A tyrosine sat on a helix of the target, a CdiI immunity protein domain-containing protein, within the patch covered by the antibody Fv described here. All structures and binding effects below were predicted by a model, and none came from experiment.

Target sequence: MRHTLTDLARCLWGDEYGPTPACDAPWQHEESYFTELLTFAGPDEILAMLRTLCPHVVDGYLPVWVRNLAHRLLLLQCPDDPALLREAANSLYSHGPDWDDIAEELTGRADALEA

Starting design: VH: QVQLVQSGAEVKKPGSSVKVSCKASGGRISNYNIGWVRQAPGQGLEWVGSVNPFLDTTNYARKFQGRVTITADKSSNIAYMELTSLRFEDTAVYYCARLVFGESKEIRKINGIILFVWGQGTTVTVSS VL: QSALTQPPSASGSPGQSVTISCTGTYNNMGPDNGVSWYQQHAGKVPKLMIFENSKRASGVPDRFSGSKSGNTASLTVSGLQAEDEADYYCSSKENNGIYAVFGGGTKLTVL

A model of the two together, with the target as the first chain:
């Protein structure tokens, strides 16, 4: 059975909504393996993970650092998509003030593209 | 950075409705989760609910489910909290605030509700 | 009755340290629950002081610190100053749903 990013994230950080795939192999619990797959994932796969595990889930599907990295990698592949820029900004604003300056820049880029 | 300015005091009769506004300035309301909290005279803080205007998602405390509606108007940059079927015990100061979801470092998952920036409050008095 | 239990009052002299406790249950103050602390001066709006158990909000002096052990969180105010006289509320999230819960508040008096 092939594991998606979403399935690996569930093995690493859990899921409250139902059965996860079998998480028996040691590599399914390695953040380095997940990070490598995320690094080379296409936009559709990154979005599928984000839409499945964020933002309606409050209790621990994705750590904030995973979510931030996923949005960054998504925007590197889709730099001129105003909807994705605004989604990333909303995610940054929702999870602390530490990155508000970056979120404001993303919002500004979206505004410019839609002007 | 963002500032939240709320509508003025309201005096209402039991059984009526109130709609409190929360206008963002120095920021865009669609960027923020907005939480609502109330404080009855001489009492502590009580959670009412929240909205994410970007996603159009809401969460309401069980006590208010069915009587509260929390919305946001992106074009006016205003969030609203409407409370219906008012009772004398609904007399309180109602606050809006920027809501952030915090993380527990131990398990590295979201496990907190944090209210960073507060509006000045709106006094709602329910009396005959 | 508040979901989180705080002492109704605390006091100290200028320069001293005071610790305010906040006790909950496994479902709101367990290992998975982050704690925030709010300061409210009389007649004013609450202000965030501490979040995620121990992280200070922007502009909050170093003399405010937070910790959590078991089902009890603590706010420590060291080097007490007259301006620290206020009500202090702890807050956490319930495990099942997006609910903030609050303590009943502690009135801190600076003698």
């Amino acid at each position: 059975m092939r594991h998606t990013l979403t399935d690996l994230a569930r093995c690493l950080w859990g899921d409250e909504y139902g059965p996860t795939p079998a998480c028996d192999a040691p590599w399914q619990h390695e953040e380095s393996y997940f990070t490598e797959l995320l690094t080379f994932a296409g936009p559709d796969e990154i979005l599928a993970m984000l839409r499945t595990l964020c933002p309606h889930v409050v209790d621990g599907y994705l750590p904030v650092w995973v979510r931030n990295l996923a949005h960054r990698l998504l925007l590197l592949q889709c730099p001129d998509d105003p909807a994705l820029l605004r989604e990333a900004a909303n995610s940054l604003y929702s999870h602390g003030p530490d990155w508000d300056d970056i979120a404001e820049e993303l919002t500004g880029r979206a505004d410019a593209l839609e002007a | 950075q963002v500032q939240l300015v709320q509508s003025g005091a309201e005096v209402k009769k039991p059984g009526s409705s109130v709609k409190v506004s929360c206008k963002a300035s120095g920021g865009r309301i669609s960027n923020y989760n907005i939480g609502w909290v109330r404080q009855a005279p001489g009492q502590g803080l009580e959670w009412v609910g929240s909205v994410n205007p970007f996603l159009d998602t809401t969460n309401y405390a069980r006590k208010f489910q069915g009587r509260v509606t929390i919305t946001a108007d992106k074009s006016s940059n205003i969030a609203y909290m409407e409370l219906t079927s008012l009772r004398f015990e609904d007399t309180a100061v109602y606050y809006c605030a920027r809501l952030v979801f915090g993380e527990s470092k131990e398990i590295r998952k979201i496990n907190g509700i944090i209210l960073f920036v507060w509006g000045q409050g709106t006094t709602v008095t329910v009396s005959s | 009755q508040s979901a989180l239990t705080q002492p109704p009052s605390a006091s100290g002299s200028p320069g001293q340290s005071v610790t305010i406790s906040c006790t909950g249950t496994y479902n709101n103050m367990g290992p998975d629950n982050g704690v925030s602390w709010y300061q409210q001066h009389a007649g004013k709006v609450p202000k965030l002081m501490i979040f995620e158990n121990s992280k200070r909000a922007s502009g909050v002096p170093d003399r405010f610190s937070g910790s959590k052990s078991g089902n009890t969180a603590s706010l420590t105010v060291s080097g007490l100053q007259a301006e620290d006289e206020a009500d202090y509320y702890c807050s956490s999230k319930e495990n099942n749903g997006i609910y903030a819960v609050f303590g009943g508040g502690t009135k801190l008096t600076v003698l």

Numbering runs sequentially along each chain. Antibody residues are marked heavy or light, and unmarked residues belong to the target. The starting design was the first lead.

## Round 1

Heavy I110→M / light N95→T replaced an isoleucine lying against V58 and H95, and an asparagine with no stable contact. The pair seemed inconsequential for predicted binding, so the current lead stayed. Methionine lay against D59 instead, and light K93 lost its salt bridge to D59, which suggested that the bridge was dispensable.

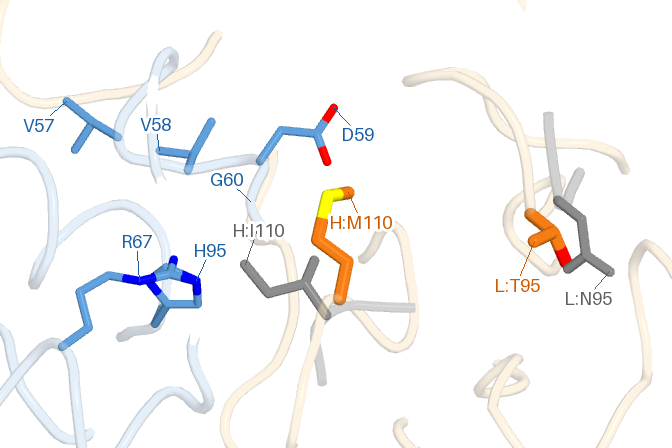
Heavy I110→M / light N95→T near V58, D59 and H95, with old side chains gray, new ones orange and target residues blue. Each close-up shows one of several predicted models, with close polar atoms joined by dashes; a bond that most other predictions lack is treated as absent in the text.

## Round 2

Heavy R28→P / heavy Y32→V removed an arginine paired with D111 but close to the positive R86, and a tyrosine against Y93. The variant was predicted to associate about as readily as the current lead and was not kept. Proline met T107, valine grazed N90 and Y93, and new hydrogen bonds from neighboring residues may have offset the losses.

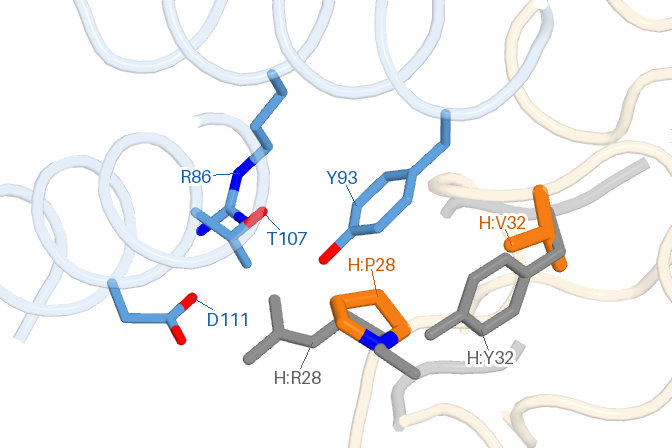
Heavy R28→P / heavy Y32→V beside R86, Y93, T107 and D111.

## Round 3

Heavy N31→P / heavy I110→V / light N95→V altered, respectively, a contact with Y93, contacts with V58 and H95, and a noncontacting position. Predicted affinity worsened. Proline kept Y93 and made a backbone hydrogen bond to N90, while heavy V110 lost V58. The cost could not be assigned to one change.

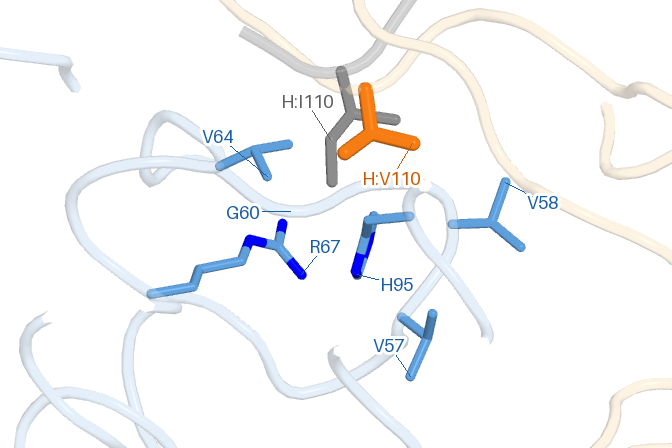
Heavy I110→V near V58 and H95.

## Round 4

Heavy N31→T / heavy E103→D changed residues resting on Y93 and V64, respectively. In the model, this appeared unfavorable to binding. Threonine kept Y93, but aspartate lost V64, the antibody shifted, and heavy R108 left E31 and P63. The shorter acid may have lacked the necessary reach.

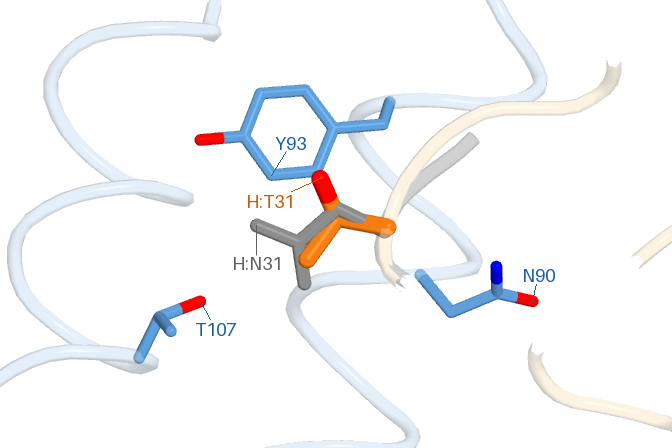
Heavy N31→T beside N90, Y93 and T107.

## Round 5

Heavy R98→V / heavy F116→A removed an arginine that bonded to the Y93 backbone and paired with D100, plus a ring against P97. The variant was predicted to associate far less readily than the current lead. Neither small side chain held a contact and the antibody moved, suggesting that one or both originals anchored it.

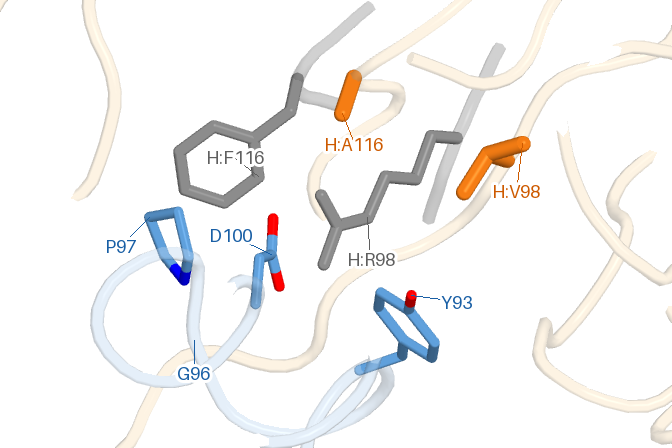
Heavy R98→V / heavy F116→A with Y93, P97 and D100.

## Round 6

Heavy P53→A / heavy I110→P / heavy F116→Y changed a noncontacting proline, the isoleucine on V58 and H95, and the ring on P97. Predicted affinity was roughly maintained, and the current lead stood. The new proline touched R67 and H95, while tyrosine kept P97, apparently standing in for phenylalanine.

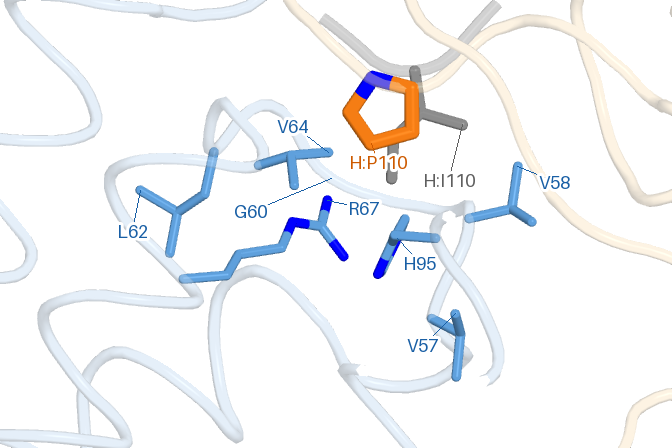
Heavy I110→P near V58, R67 and H95.

## Round 7

Heavy R98→W / light K55→Y / light N95→R replaced the arginine holding Y93 and D100, along with two residues lacking stable contacts. The set looked strongly unfavorable to predicted binding. The antibody could not be placed reliably, leaving its contacts unknown. Like valine, tryptophan cannot form a salt bridge with D100, a plausible shared cause.

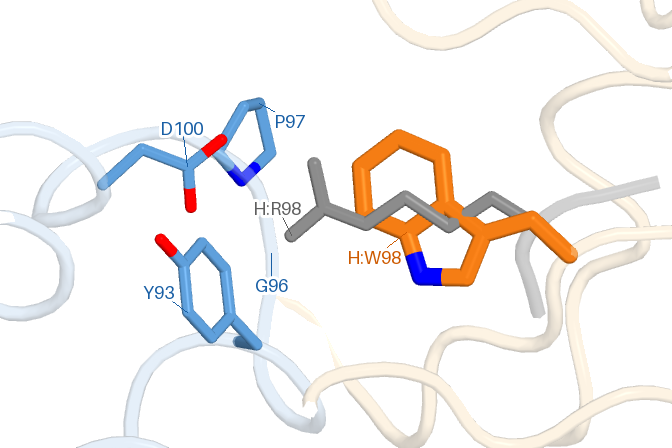
Heavy R98→W with Y93, P97 and D100.

## Round 8

In heavy I107→T / heavy R108→H / light N96→S, only the arginine had engaged the target, pairing with E31 and leaning on P63. The variant was predicted to associate more readily and became the current lead. Histidine kept P63 without the salt bridge, and the other two stayed unengaged, so the contacts did not explain the gain.

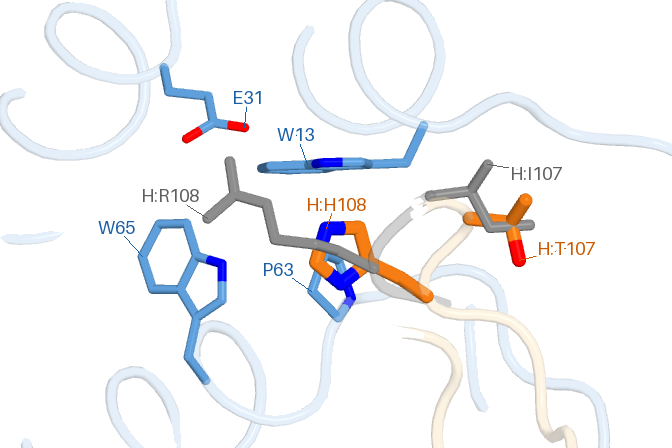
Heavy I107→T / heavy R108→H near W13, E31 and P63.

## Round 9

Heavy H108→G / light I98→L changed residues lying against P63 and V58, respectively. Computed affinity fell. Glycine only brushed L62 and P63, and leucine lost V58. Reduced packing or a more flexible loop could have been responsible.

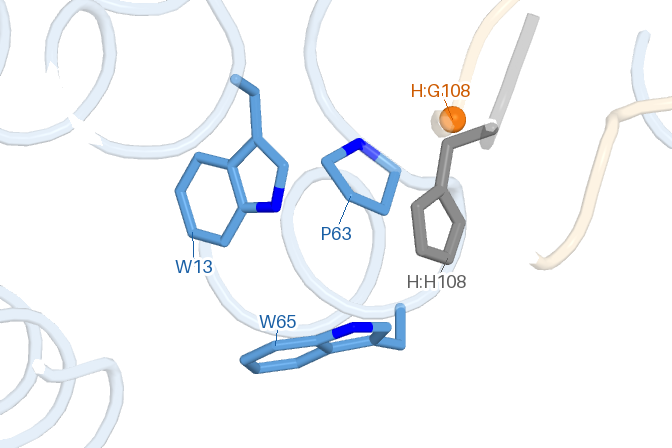
Heavy H108→G beside W13, P63 and W65.

## Round 10

Heavy F54→V / heavy F101→N replaced one phenylalanine spanning R86, E87 and N90, and another bonded backbone to backbone with S94. The changes seemed to matter little for predicted binding and were not retained. Although the antibody shifted, valine kept E87 and N90, and asparagine kept the S94 bond, presumably because that bond needed no side chain.

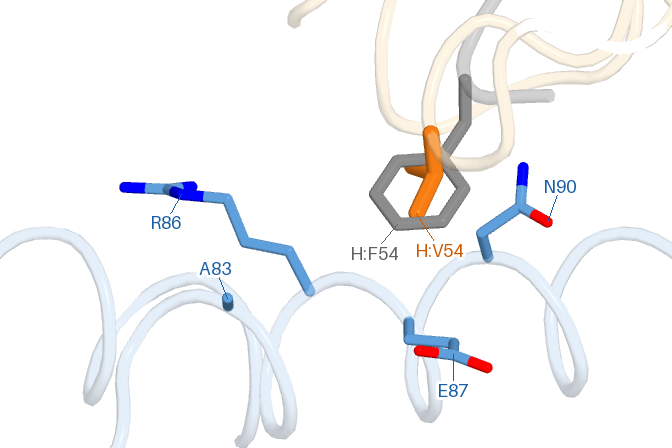
Heavy F54→V with R86, E87 and N90.

## Round 11

Heavy F54→T / heavy H108→I / heavy K109→H altered the ring on R86, E87 and N90, the histidine on P63, and a lysine paired with E16. This variant was expected to associate less readily than the current lead. Isoleucine added W13, and the new histidine reached Y61 and the W13 backbone. However, threonine kept only N90 and the E16 bridge disappeared, losses that perhaps outweighed the gains.

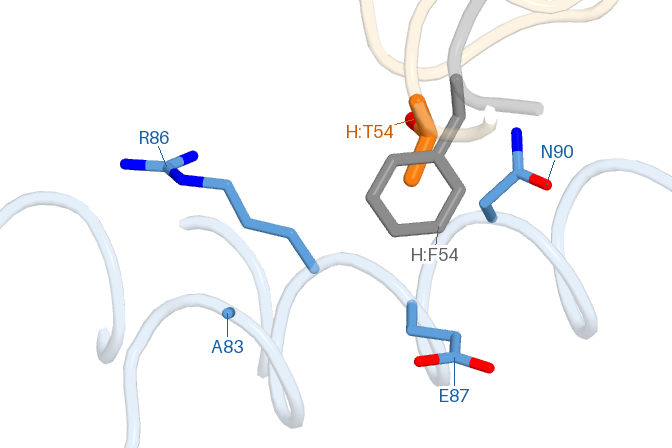
Heavy F54→T with R86, E87 and N90.

## Round 12

Heavy P53→A / heavy I114→T changed two residues without lasting target contacts. Predicted affinity improved, making this the current lead. Alanine just grazed N90, while heavy T57 gained packing with H56 and heavy F101 with S94. The effect was probably indirect, through loop shape, and the same alanine had accompanied no net gain in round 6.

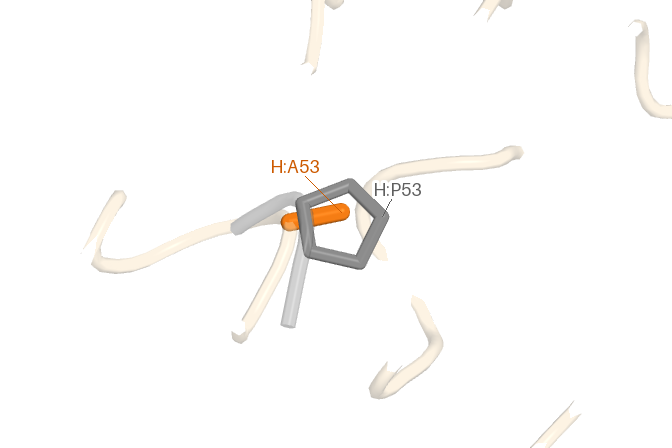
Heavy P53→A, with no target residue near enough to draw.

## Round 13

Heavy H108→R / heavy I110→P changed residues touching P63 and V58, respectively. The pair appeared neutral for modelled binding and was set aside. Arginine met W65 and bonded backbone to backbone with V64, while proline touched V58, V64, R67 and H95. Heavy E103 lost its own bond to V64, so the new contacts may have been merely an exchange.

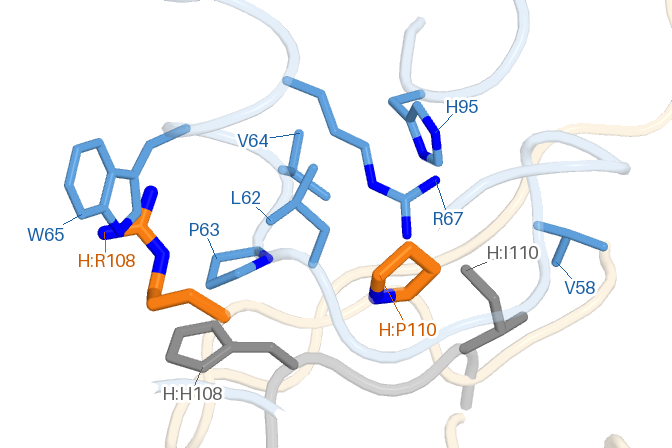
Heavy H108→R / heavy I110→P among V58, P63, V64, W65 and H95.

## Round 14

Heavy S30→E / heavy L55→D replaced a serine whose backbone bonded to N90 and a leucine that scarcely reached P55. The variant was predicted to associate more readily and took over as the current lead. Glutamate kept the N90 bond and paired with R86, aspartate bonded to the V57 backbone, and heavy K109 reached the G60 backbone. Any of these polar contacts could have helped.

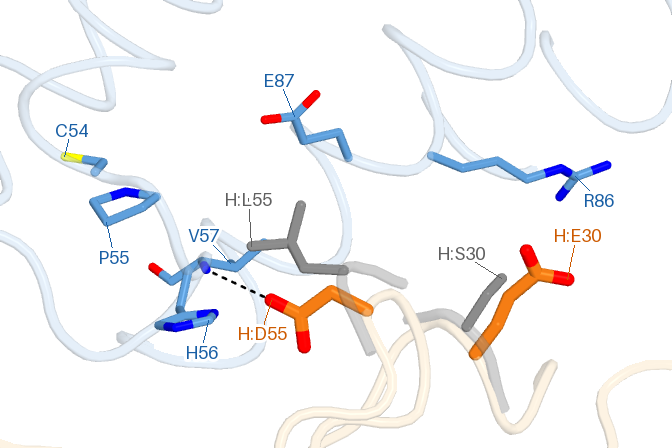
Heavy S30→E / heavy L55→D near P55, V57 and R86.

## Round 15

Heavy E30→I / heavy H108→A / light Y99→V changed the glutamate engaging R86 and N90, the histidine on P63, and a noncontacting tyrosine. Predicted affinity held about level, and the current lead remained. Isoleucine lay against R86 and kept the N90 bond, while alanine still touched P63. The R86 salt bridge therefore seemed replaceable.

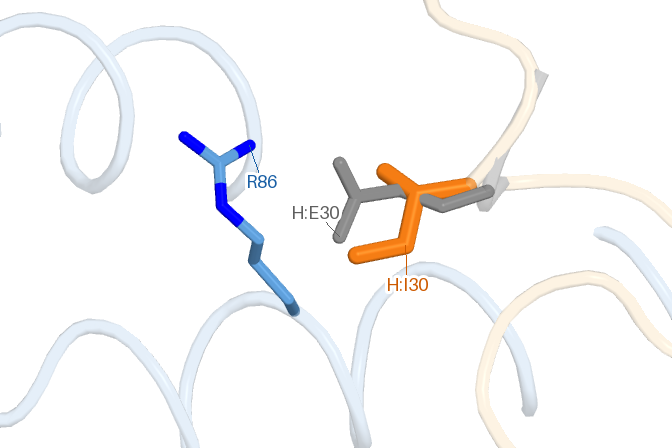
Heavy E30→I beside R86.

## Round 16

Heavy N52→I / heavy E103→W / heavy F116→W replaced hydrogen-bond partners of N90 and the V64 backbone, plus the ring on P97. The combination appeared unfavorable to predicted binding. Heavy W103 touched a broad patch including V58, R67 and H95, and heavy W116 kept P97. Both original hydrogen bonds vanished, as did heavy E30's links to R86 and N90, and the added bulk apparently did not compensate.

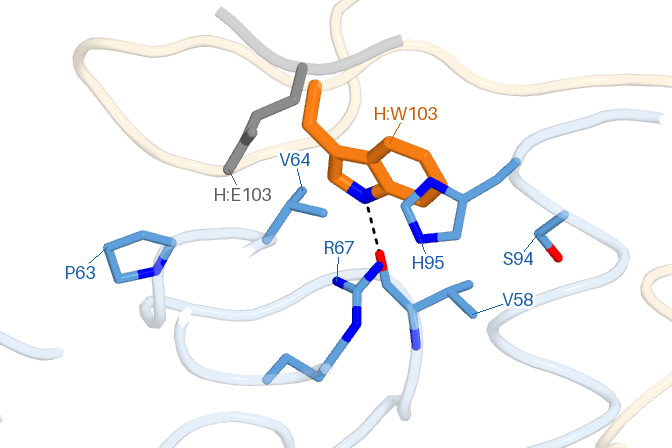
Heavy E103→W among V58, V64, R67 and H95.

## Round 17

Heavy R28→E / heavy N31→I / heavy H108→Y changed the arginine touching R86 and T107 and paired with D111, the asparagine engaging N90, Y93 and T107, and the histidine on P63. The variant was predicted to associate less readily than the current lead. Glutamate paired with R86 but approached the negative D111, isoleucine gained A89 but lost the T107 hydrogen bond, and tyrosine added W13. Charge repulsion and lost hydrogen bonding may both have contributed.

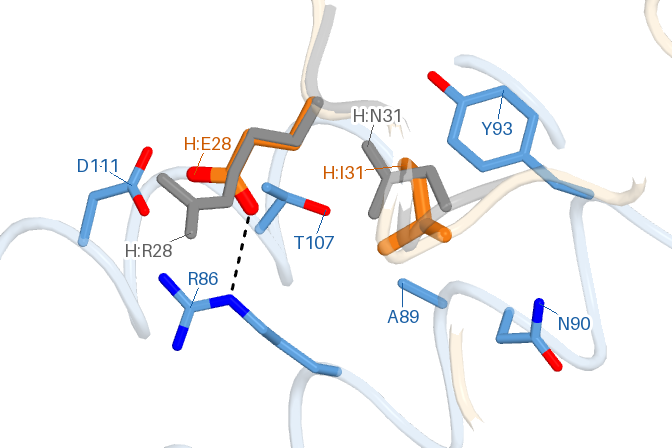
Heavy R28→E / heavy N31→I with R86, Y93, T107 and D111.

## The final design

The round 14 design was best overall, with predicted binding far better than at the start. It carried heavy S30→E / heavy P53→A / heavy L55→D / heavy I107→T / heavy R108→H / heavy I114→T / light N96→S.

Final sequence: VH: QVQLVQSGAEVKKPGSSVKVSCKASGGRIENYNIGWVRQAPGQGLEWVGSVNAFDDTTNYARKFQGRVTITADKSSNIAYMELTSLRFEDTAVYYCARLVFGESKETHKINGITLFVWGQGTTVTVSS VL: QSALTQPPSASGSPGQSVTISCTGTYNNMGPDNGVSWYQQHAGKVPKLMIFENSKRASGVPDRFSGSKSGNTASLTVSGLQAEDEADYYCSSKENSGIYAVFGGGTKLTVL

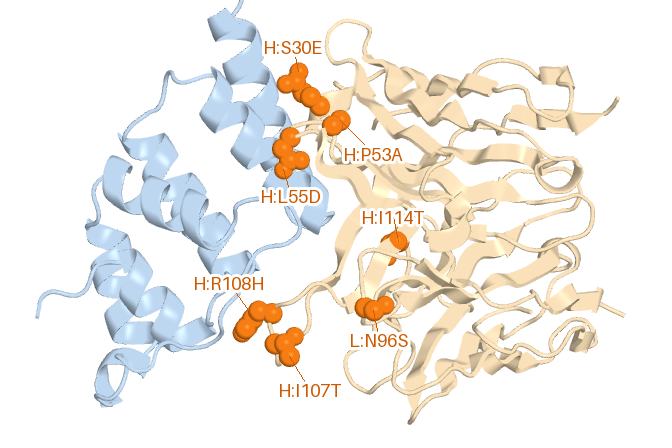
The final complex, with the target pale blue, the antibody pale orange and changed side chains as orange spheres.

## What the target wanted

The predictions most clearly favored keeping arginine at heavy 98, facing D100 and the Y93 backbone. Both variants lacking it fared far worse, though each carried other changes. Nearby, phenylalanine or tyrosine at heavy 116 suited P97.

They also favored well-placed polar side chains: asparagine at heavy 31 for Y93 and T107, glutamate at heavy 103 for the V64 backbone, and aspartate at heavy 55 for the V57 backbone. Other positions were more flexible. Heavy 30 accepted glutamate or isoleucine beside R86, heavy 54 phenylalanine or valine against E87 and N90, heavy 108 histidine, alanine or arginine, and heavy 110 isoleucine, methionine or proline.

The combinations to avoid, as modelled, were those replacing heavy N31, heavy R98 or heavy E103, and those thinning the packing on both P63 and V58. Extra hydrophobic contact brought no predicted gain when salt bridges or hydrogen bonds were lost alongside it.